Researcher: The target is a Pseudomonadota protein from the group of arsenate reductases and related proteins, glutaredoxin family.

Target sequence: MIRQTLIAAALAAAGFAHAGDLKLSVYNADGNSFNVSSVLVTGDKDAVLIDTGFTRADAYRIAAKVLDSGKNLKTIYVSQADPDYYFGASVLKQIFPKAELVAAPEVLAHIKGNVKGKVAFWGPKMGANAPQANRCCRPR

Starting minibinder: DDIDNMSTKQIKKILKILYDLVEIFLKRKGLKDKIPKQKKRYEKAVKNLDSNKKLAKEVINIFIKIILDLSDN

The predicted pose of the binder on its target:
């Protein structure tokens, strides 16, 4: 009861309480990764990562941004079902195992239906940059 | 802050991504009745983005705080 009221007030009031630093940090992959972007959002203690890159190297560069932020990565959000948004997720989940992987149900369903074929097609072309076992998203 | 250096196209993309995630987290927490207000907030920021970049920054900050507050489980 009291917590539900405080949550509702926090949603209205917290949006106007400007005590902490808010940062966006953008990773832009090159043409070999279809110019995919990944966005790191940081608050006072925590961070949210949006999209995970295509190559393992992309994912390690993104992980370096998370480490440099000094924030606790709470959420990894996959916004689209194409491999350039989610192939890096296995690396990021390995480095940040407590971070929750999130996608919309329809995005997750498309990934689940296509991931085997996408890995079979891209894997031989990517060499050491190919994704390993991919458990990138859970429905929420 | 990177928001001050972003184009309107980049800000619009960030607003959409953040709003979609706000919707996901509100649903997960049983707060679906709060979604219409956040959707109106999002739409107003997008509509006024060319003339009022300050409003877009405020809405981005609101959405980030909602996401971070509701991500804890």
């Amino acid at each position: 009861m009291i917590r539900q009221t405080l949550i509702a007030a926090a949603l209205a009031a917290a949006g106007f309480a400007h005590a902490g630093d808010l940062k966006l940090s953008v990773y832009n992959a090159d043409g070999n990764s279809f110019n995919v972007s990944s966005v790191l959002v940081t608050g006072d203690k925590d961070a949210v990562l949006i999209d995970t890159g295509f190559t393992r190297a992309d994912a390690y560069r993104i992980a370096a941004k998370v480490l440099d932020s000094g924030k606790n990565l709470k959420t990894i959000y996959v916004s689209q079902a194409d491999p350039d948004y989610y192939f890096g997720a296995s690396v990021l989940k390995q480095i940040f195992p407590k971070a929750e992987l999130v996608a919309a149900p329809e995005v997750l369903a498309h990934i689940k239906g296509n991931v085997k074929g996408k890995v079979a097609f891209w894997g031989p072309k990517m060499g050491a940059n190919a994704p390993q076992a991919n458990r990138c998203c859970r429905p929420r | 802050d990177d928001i001050d250096n972003m184009s309107t196209k980049q800000i619009k993309k960030i607003l959409k991504i953040l709003y979609d995630l706000v919707e996901i987290f509100l649903k997960r927490k049983g707060l679906k009745d709060k979604i219409p207000k956040q959707k109106k907030r999002y739409e107003k920021a997008v509509k006024n983005l060319d003339s009022n970049k300050k409003l877009a920054k405020e809405v981005i900050n609101i959405f980030i705080k909602i996401i971070l507050d509701l991500s804890d489980n």

Modeller: Every structure and binding effect discussed here is computed, not measured.

Researcher: The starting design is our first template. Its loop residue D2 lies against target L24, and L68 in helix 3 against target D46 and A47. Does D2M/L68M make the binder less sticky?

Modeller: No, it is predicted to be about equally sticky, so the template stays. M68 adds target V41 and V48, while M2 has no stable partner. Gains and losses may cancel.

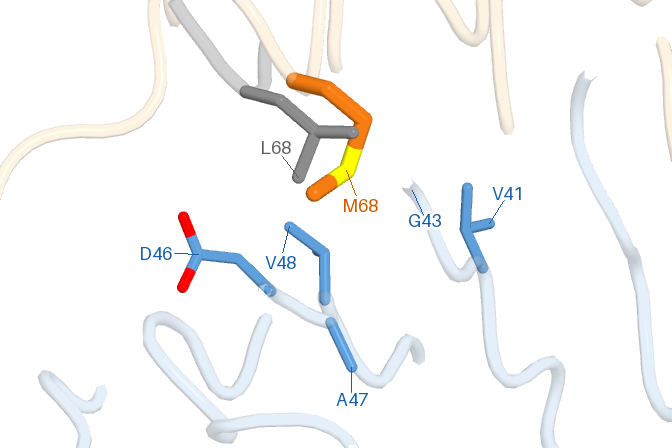
L68M is shown with the old side chain gray, the new one orange, and target V41, D46, A47 and V48 blue. Each close-up shows one of several predicted models, with close polar atoms joined by dashes; the text goes by what most predictions agree on, which may be fewer bonds.

Researcher: Binder D1 grazes target L24, and D72 in helix 3 forms a salt bridge with target K74. Is binding preserved, improved or reduced following D1I/D72Y?

Modeller: Reduced, in the prediction, and no reliable pose emerges. Tyrosine cannot keep the salt bridge, a plausible cost, though D1I may contribute.

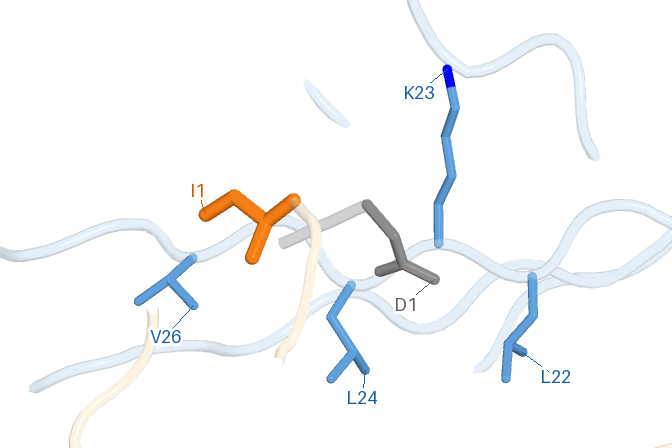
D1I is overlaid on the template's pose near target L22, K23 and L24.

Researcher: Binder D1 and D2 sit by target L24, while K13 in helix 1 has no lasting contact. Would swapping the template for D1E/D2L/K13E improve our hit?

Modeller: No, it is a predicted setback. The variant cannot be placed with confidence, and the old contacts do not reveal which replacement is responsible.

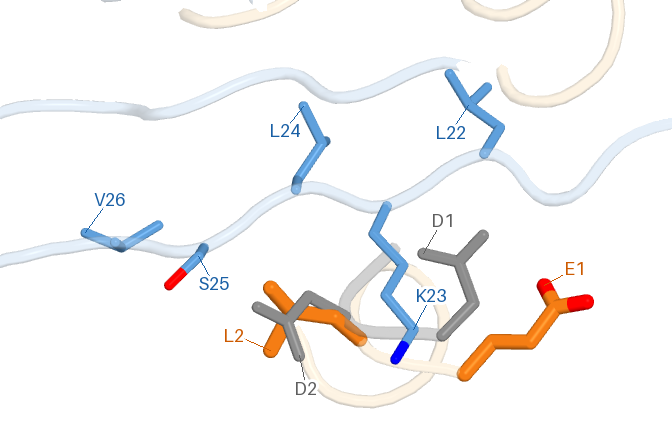
D2L and D1E are overlaid on the template's pose beside target L24, S25 and V26.

Researcher: Binder D2 rests on target L24. R28 in helix 1 pairs with target E100 but lies near the positive R140, and binder I66 in helix 3 has no regular partner. Is D2E/R28Q/I66V likely to harm binding?

Modeller: No, it is predicted to be beneficial and becomes the template. In a shifted pose, E2 meets target S25 and hydrogen bonds to the V26 backbone, Q28 brushes target P105, and V66 contacts target L11. Binder K13, I14 and I17 gain target S37, L24 and V39, respectively. Glutamate's longer reach and relief of repulsion from R140 could both help, but their effects cannot be separated.

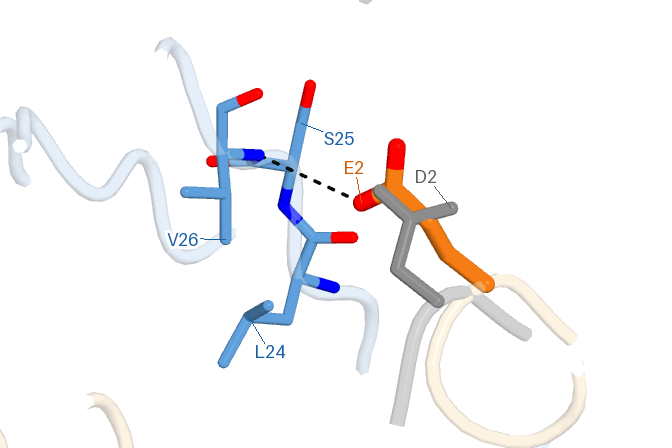
D2E is shown with target L24, S25 and V26.

Researcher: Binder I14 in helix 1 covers target L24 and V26. In helix 3, I62 meets target A14, and S71 skims target V48, K74 and T75. Is I14R/I62V/S71E less sticky?

Modeller: Yes, far less sticky by prediction, with no dependable pose. I14R is a likely culprit because it puts a charge against two hydrophobic strand residues, though it is not tested alone.

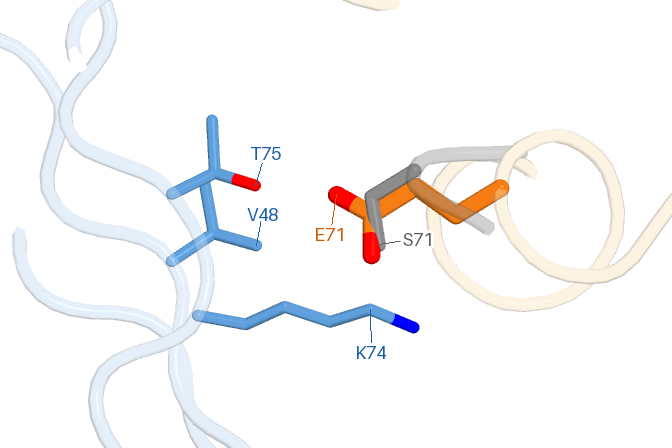
S71E is overlaid on the template's pose near target V48, K74 and T75.

Researcher: Binder I17 in helix 1 sits on target V39 and I50. In helix 3, L68 lightly touches the target patch around V41, and L70 meets target I7. How does binding fare following I17T/L68V/L70Y?

Modeller: Predicted binding is greatly reduced, and the placement is uncertain. Valine may reach too little of the patch, or tyrosine may fit poorly beside I7. The loss cannot be pinned on I17T.

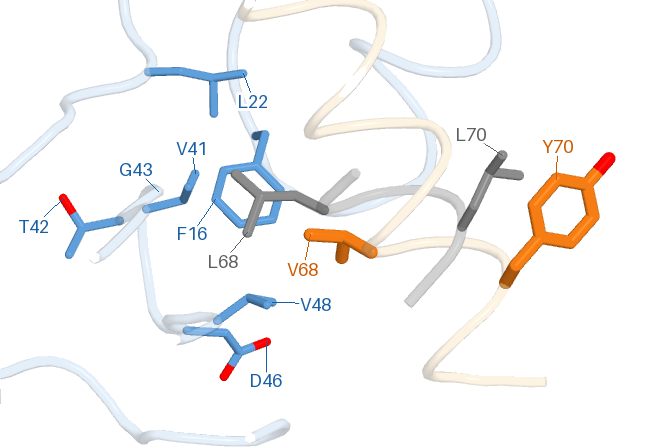
L68V and L70Y are shown with target F16, L22, V41 and V48.

Researcher: Binder Q10 and D69 only graze target N28 and A10, respectively, while L70 leans on target I7. Would moving to Q10S/D69M/L70V improve our hit?

Modeller: No, it is a large computed setback, without a convincing pose. Valine is shorter than leucine and less suited to a helix, which might matter, but these sparse contacts hardly explain such a loss.

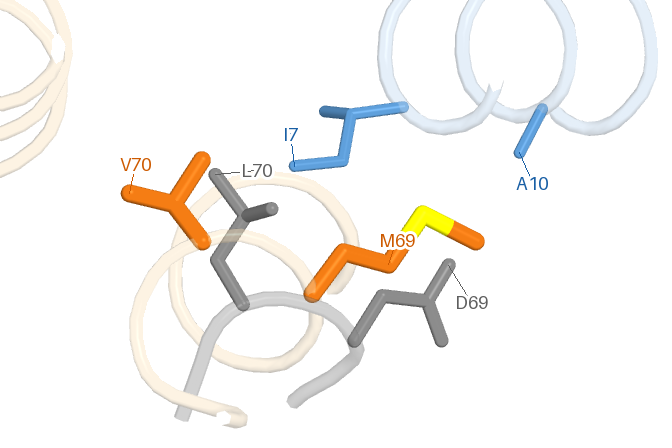
L70V and D69M are shown with target I7 and A10.

Researcher: In binder helix 3, I64 nestles against target L22, L24 and V41, while L68 and S71 lightly contact the surface around target V48. Is I64T/L68K/S71A likely to be harmful?

Modeller: Yes, it is predicted to be very harmful, and no trustworthy pose results. Threonine and lysine bring polarity and charge to a largely hydrophobic surface, where shedding their water is probably costly.

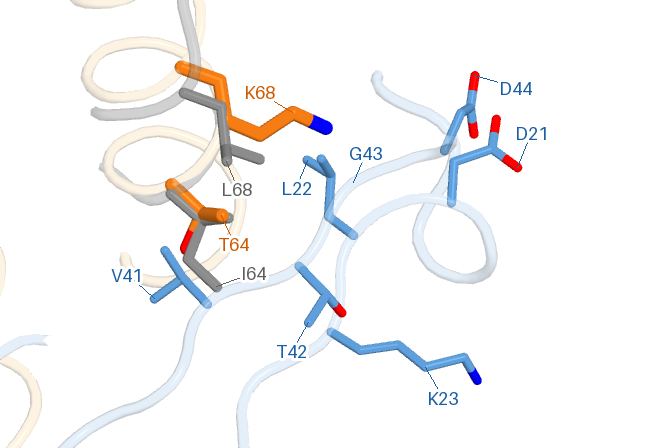
L68K and I64T are overlaid on the template's pose by target L22, V41, T42 and G43.

Researcher: Binder I24 in helix 1 just reaches target Y77 and A104, V66 contacts target L11, and L68 sits loosely around target V41. Does I24Y/V66I/L68I make the binder less sticky?

Modeller: No, it is modelled as far stickier and becomes the template. Y24 lies against target Y77, V102, A103 and A104, I68 settles on target V41, T42 and G43, and the restored I66 keeps L11. Binder L18 also gains target L24, and binder D20 hydrogen bonds to target Y77. The aromatic ring plausibly fills space that isoleucine leaves open, although a better fit at 68 may share the credit.

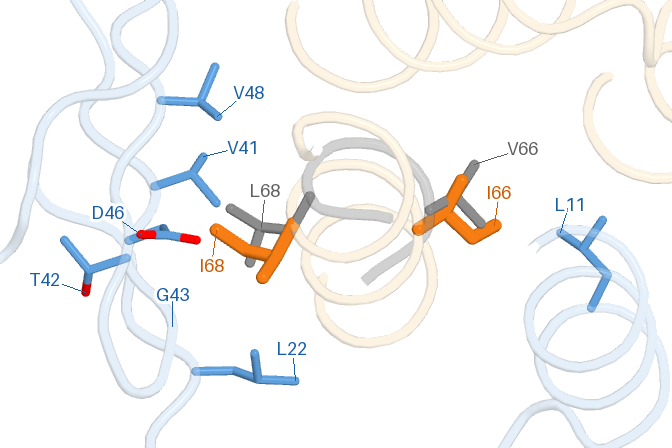
L68I and V66I are shown with target L11, V41, T42 and G43.

Researcher: Binder D20 in helix 1 now bonds to target Y77, K34 in helix 2 touches target L11, and I68 covers target V41 through G43. Is binding preserved, improved or reduced following D20R/K34I/I68F?

Modeller: Sharply reduced, by prediction. R20 bonds to the target S79 backbone instead, I34 grazes target A8, and F68 spreads onto target L22 and D46 through V48. Binder K13, I17 and L18 lose target S37, V39 and L24, respectively. Bulkier side chains may unseat helix 1, so broader local contact need not help.

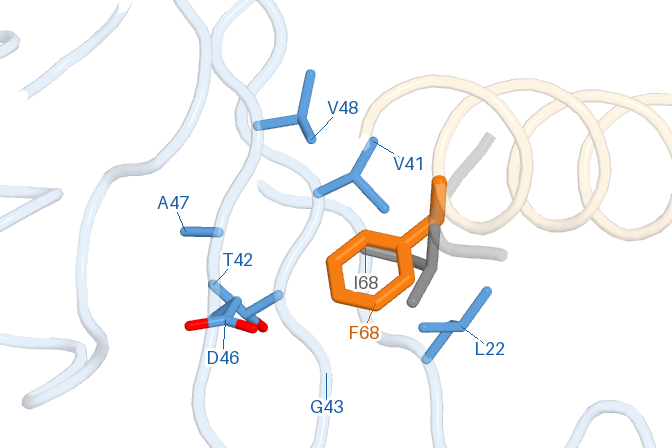
I68F is shown among target L22, V41, G43, D46 and V48.

Researcher: Binder K29 in helix 1 has no firm partner, K37 in helix 2 brushes target L11, and I66 rests on that same leucine. Would adopting K29E/K37E/I66V improve our hit?

Modeller: No, it is a major predicted setback. E29 gains a salt bridge with target R3 and a backbone hydrogen bond to Q4, E37 loses contact, and V66 keeps L11. However, binder D20 loses target Y77 and binder L18 loses target L24. Those central contacts may be worth more than the new ones.

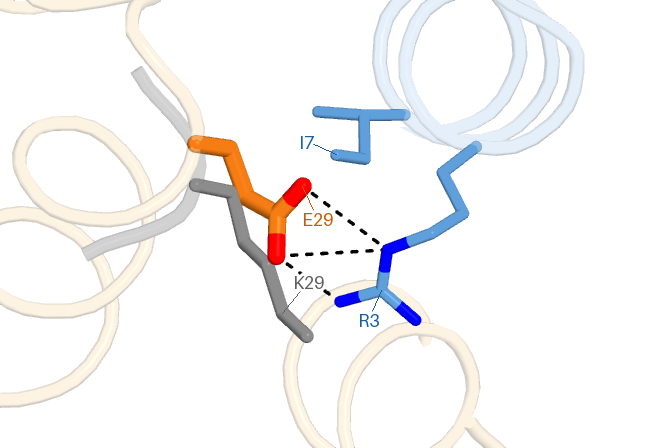
K29E is shown with target R3 and I7.

Researcher: Binder L18 in helix 1 meets target L24, L31 in helix 2 skims target I7, and I67 in helix 3 sits on target V48. Is L18I/L31V/I67M likely to harm binding?

Modeller: Yes, severe harm is predicted, with no settled pose. All three remain hydrophobic, which suggests that side-chain shape matters too, either at the interface or within the binder's fold.

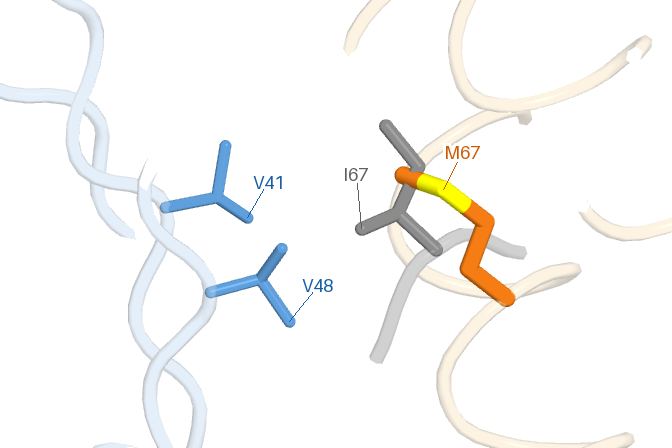
I67M is overlaid on the template's pose beside target V41 and V48.

Researcher: Binder E2 now lightly touches target L24 through V26, while K37 and R41 in helix 2 graze target L11 and A14, respectively. Is E2R/K37L/R41I less sticky?

Modeller: Yes, it is predicted to be less sticky. The pose shifts, and none of the new side chains holds a contact. Such faint original contacts leave the cause unclear.

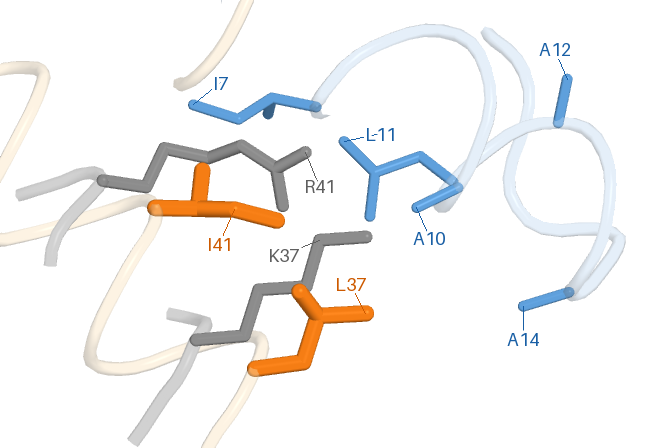
R41I and K37L are shown with target I7, L11 and A14.

Researcher: Binder D20 and Y24 both engage target Y77, and Y24 also covers target V102 through A104. What happens to binding following D20P/Y24H?

Modeller: It is expected to fall steeply, and the pose is unresolved. Proline removes the hydrogen-bonding side chain and probably disrupts helix 1, while histidine offers a smaller, more polar ring.

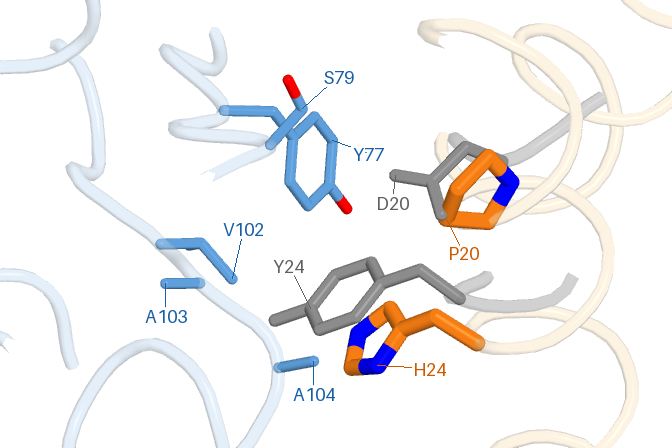
Y24H and D20P are shown with target Y77, V102, A103 and A104.

Researcher: Binder M6, in the opening loop, brushes target L24 and V26. In helix 1, F25 and L26 just reach target T75 and L11, respectively. Would switching to M6I/F25E/L26I improve our hit?

Modeller: No, the prediction is a large setback with no reliable placement. The light contacts explain little, but F25E may put a charge where the binder needs hydrophobic packing.

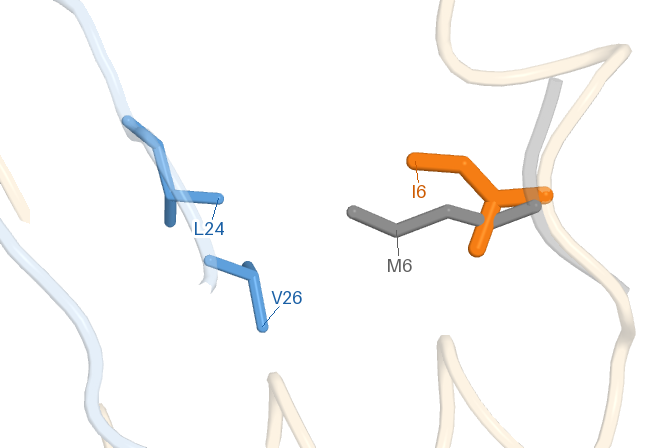
M6I is overlaid on the template's pose near target L24 and V26.

Researcher: In binder helix 1, I17 presses on target V39 and I50, and L21 on target I50 and Y77. Is I17S/L21A likely to be harmful?

Modeller: No, it is predicted to help and becomes the template. S17 only grazes V39 and I50, while A21 retains I50 and Y77. Binder I3 now meets target L24, and binder F25 meets target V48. Smaller side chains may let the helix seat more closely, though neither replacement is tested alone.

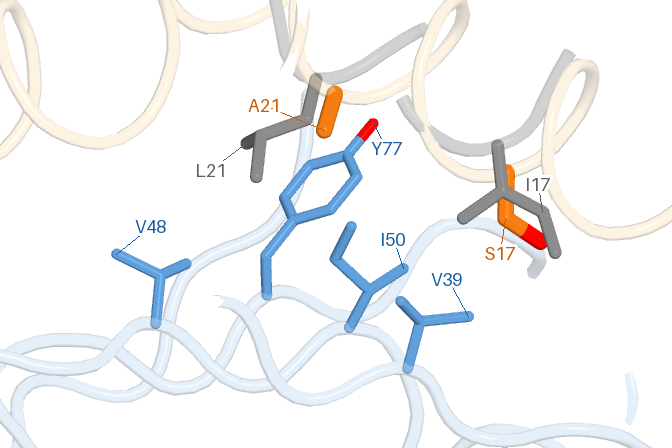
L21A and I17S are shown with target V39, V48, I50 and Y77.

Researcher: In this template, E2 hydrogen bonds to the target V26 backbone and L18 rests on target L24. Does E2R/L18K make the binder less sticky?

Modeller: Yes, far less sticky in the prediction, and the pose is different. R2 merely brushes L24, while K18 bonds to the target S37 backbone and forms a salt bridge with target D51. Lysine may abandon the hydrophobic site for polar partners, and the new bonds apparently do not repay the rearrangement.

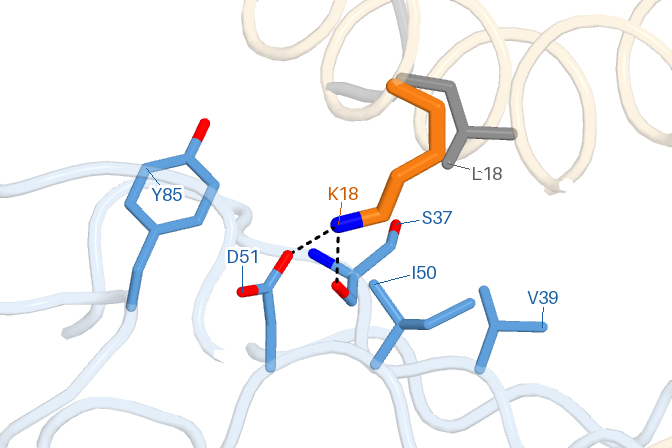
L18K is shown near target S37, V39 and D51, with the old binder overlaid on the new pose.

Researcher: Which design comes out best overall?

Modeller: The one carrying D2E/I17S/L21A/I24Y/R28Q/L68I. It has a confidently modelled interface and is predicted to bind far better than the start.

Its sequence is: DEIDNMSTKQIKKILKSLYDAVEYFLKQKGLKDKIPKQKKRYEKAVKNLDSNKKLAKEVINIFIKIIIDLSDN

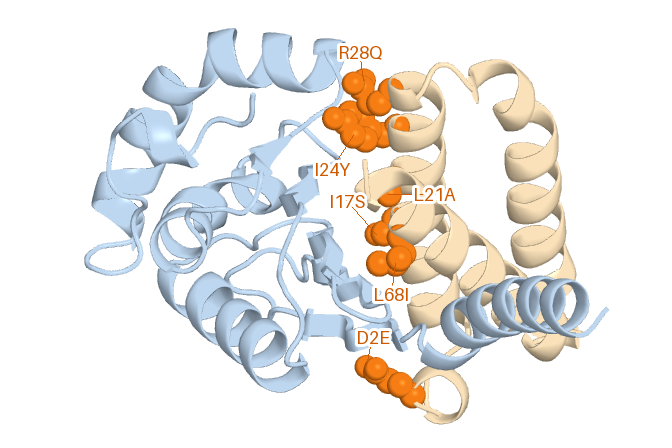
The final complex shows the target in pale blue, the binder in pale orange, and side chains that differ from the start as orange spheres.

Researcher: What does this target want from a binder?

Modeller: The predictions favor well-fitted hydrophobic side chains on helices 1 and 3, laid across the target's strands. Binder I3, M6, I14 and L18 gather around target L24 and V26, while binder I64, I67 and I68 cover target L22, V41 and V48, helped by F25. Size should vary along helix 1, with small residues at 17 and 21 facing target I50, and tyrosine at 24 against target Y77 and V102 through A104.

Polar contacts surround this core. Binder E2 bonds to the target V26 backbone, K13 to target N35 and S37, and D20 to target Y77, while D72 pairs with target K74.

The predictions disfavor variants with charges at hydrophobic binder positions 14, 18, 25 or 68, proline within helix 1, or new contacts gained at the expense of the central ones. Since every variant combines replacements, these preferences for individual positions remain inferences.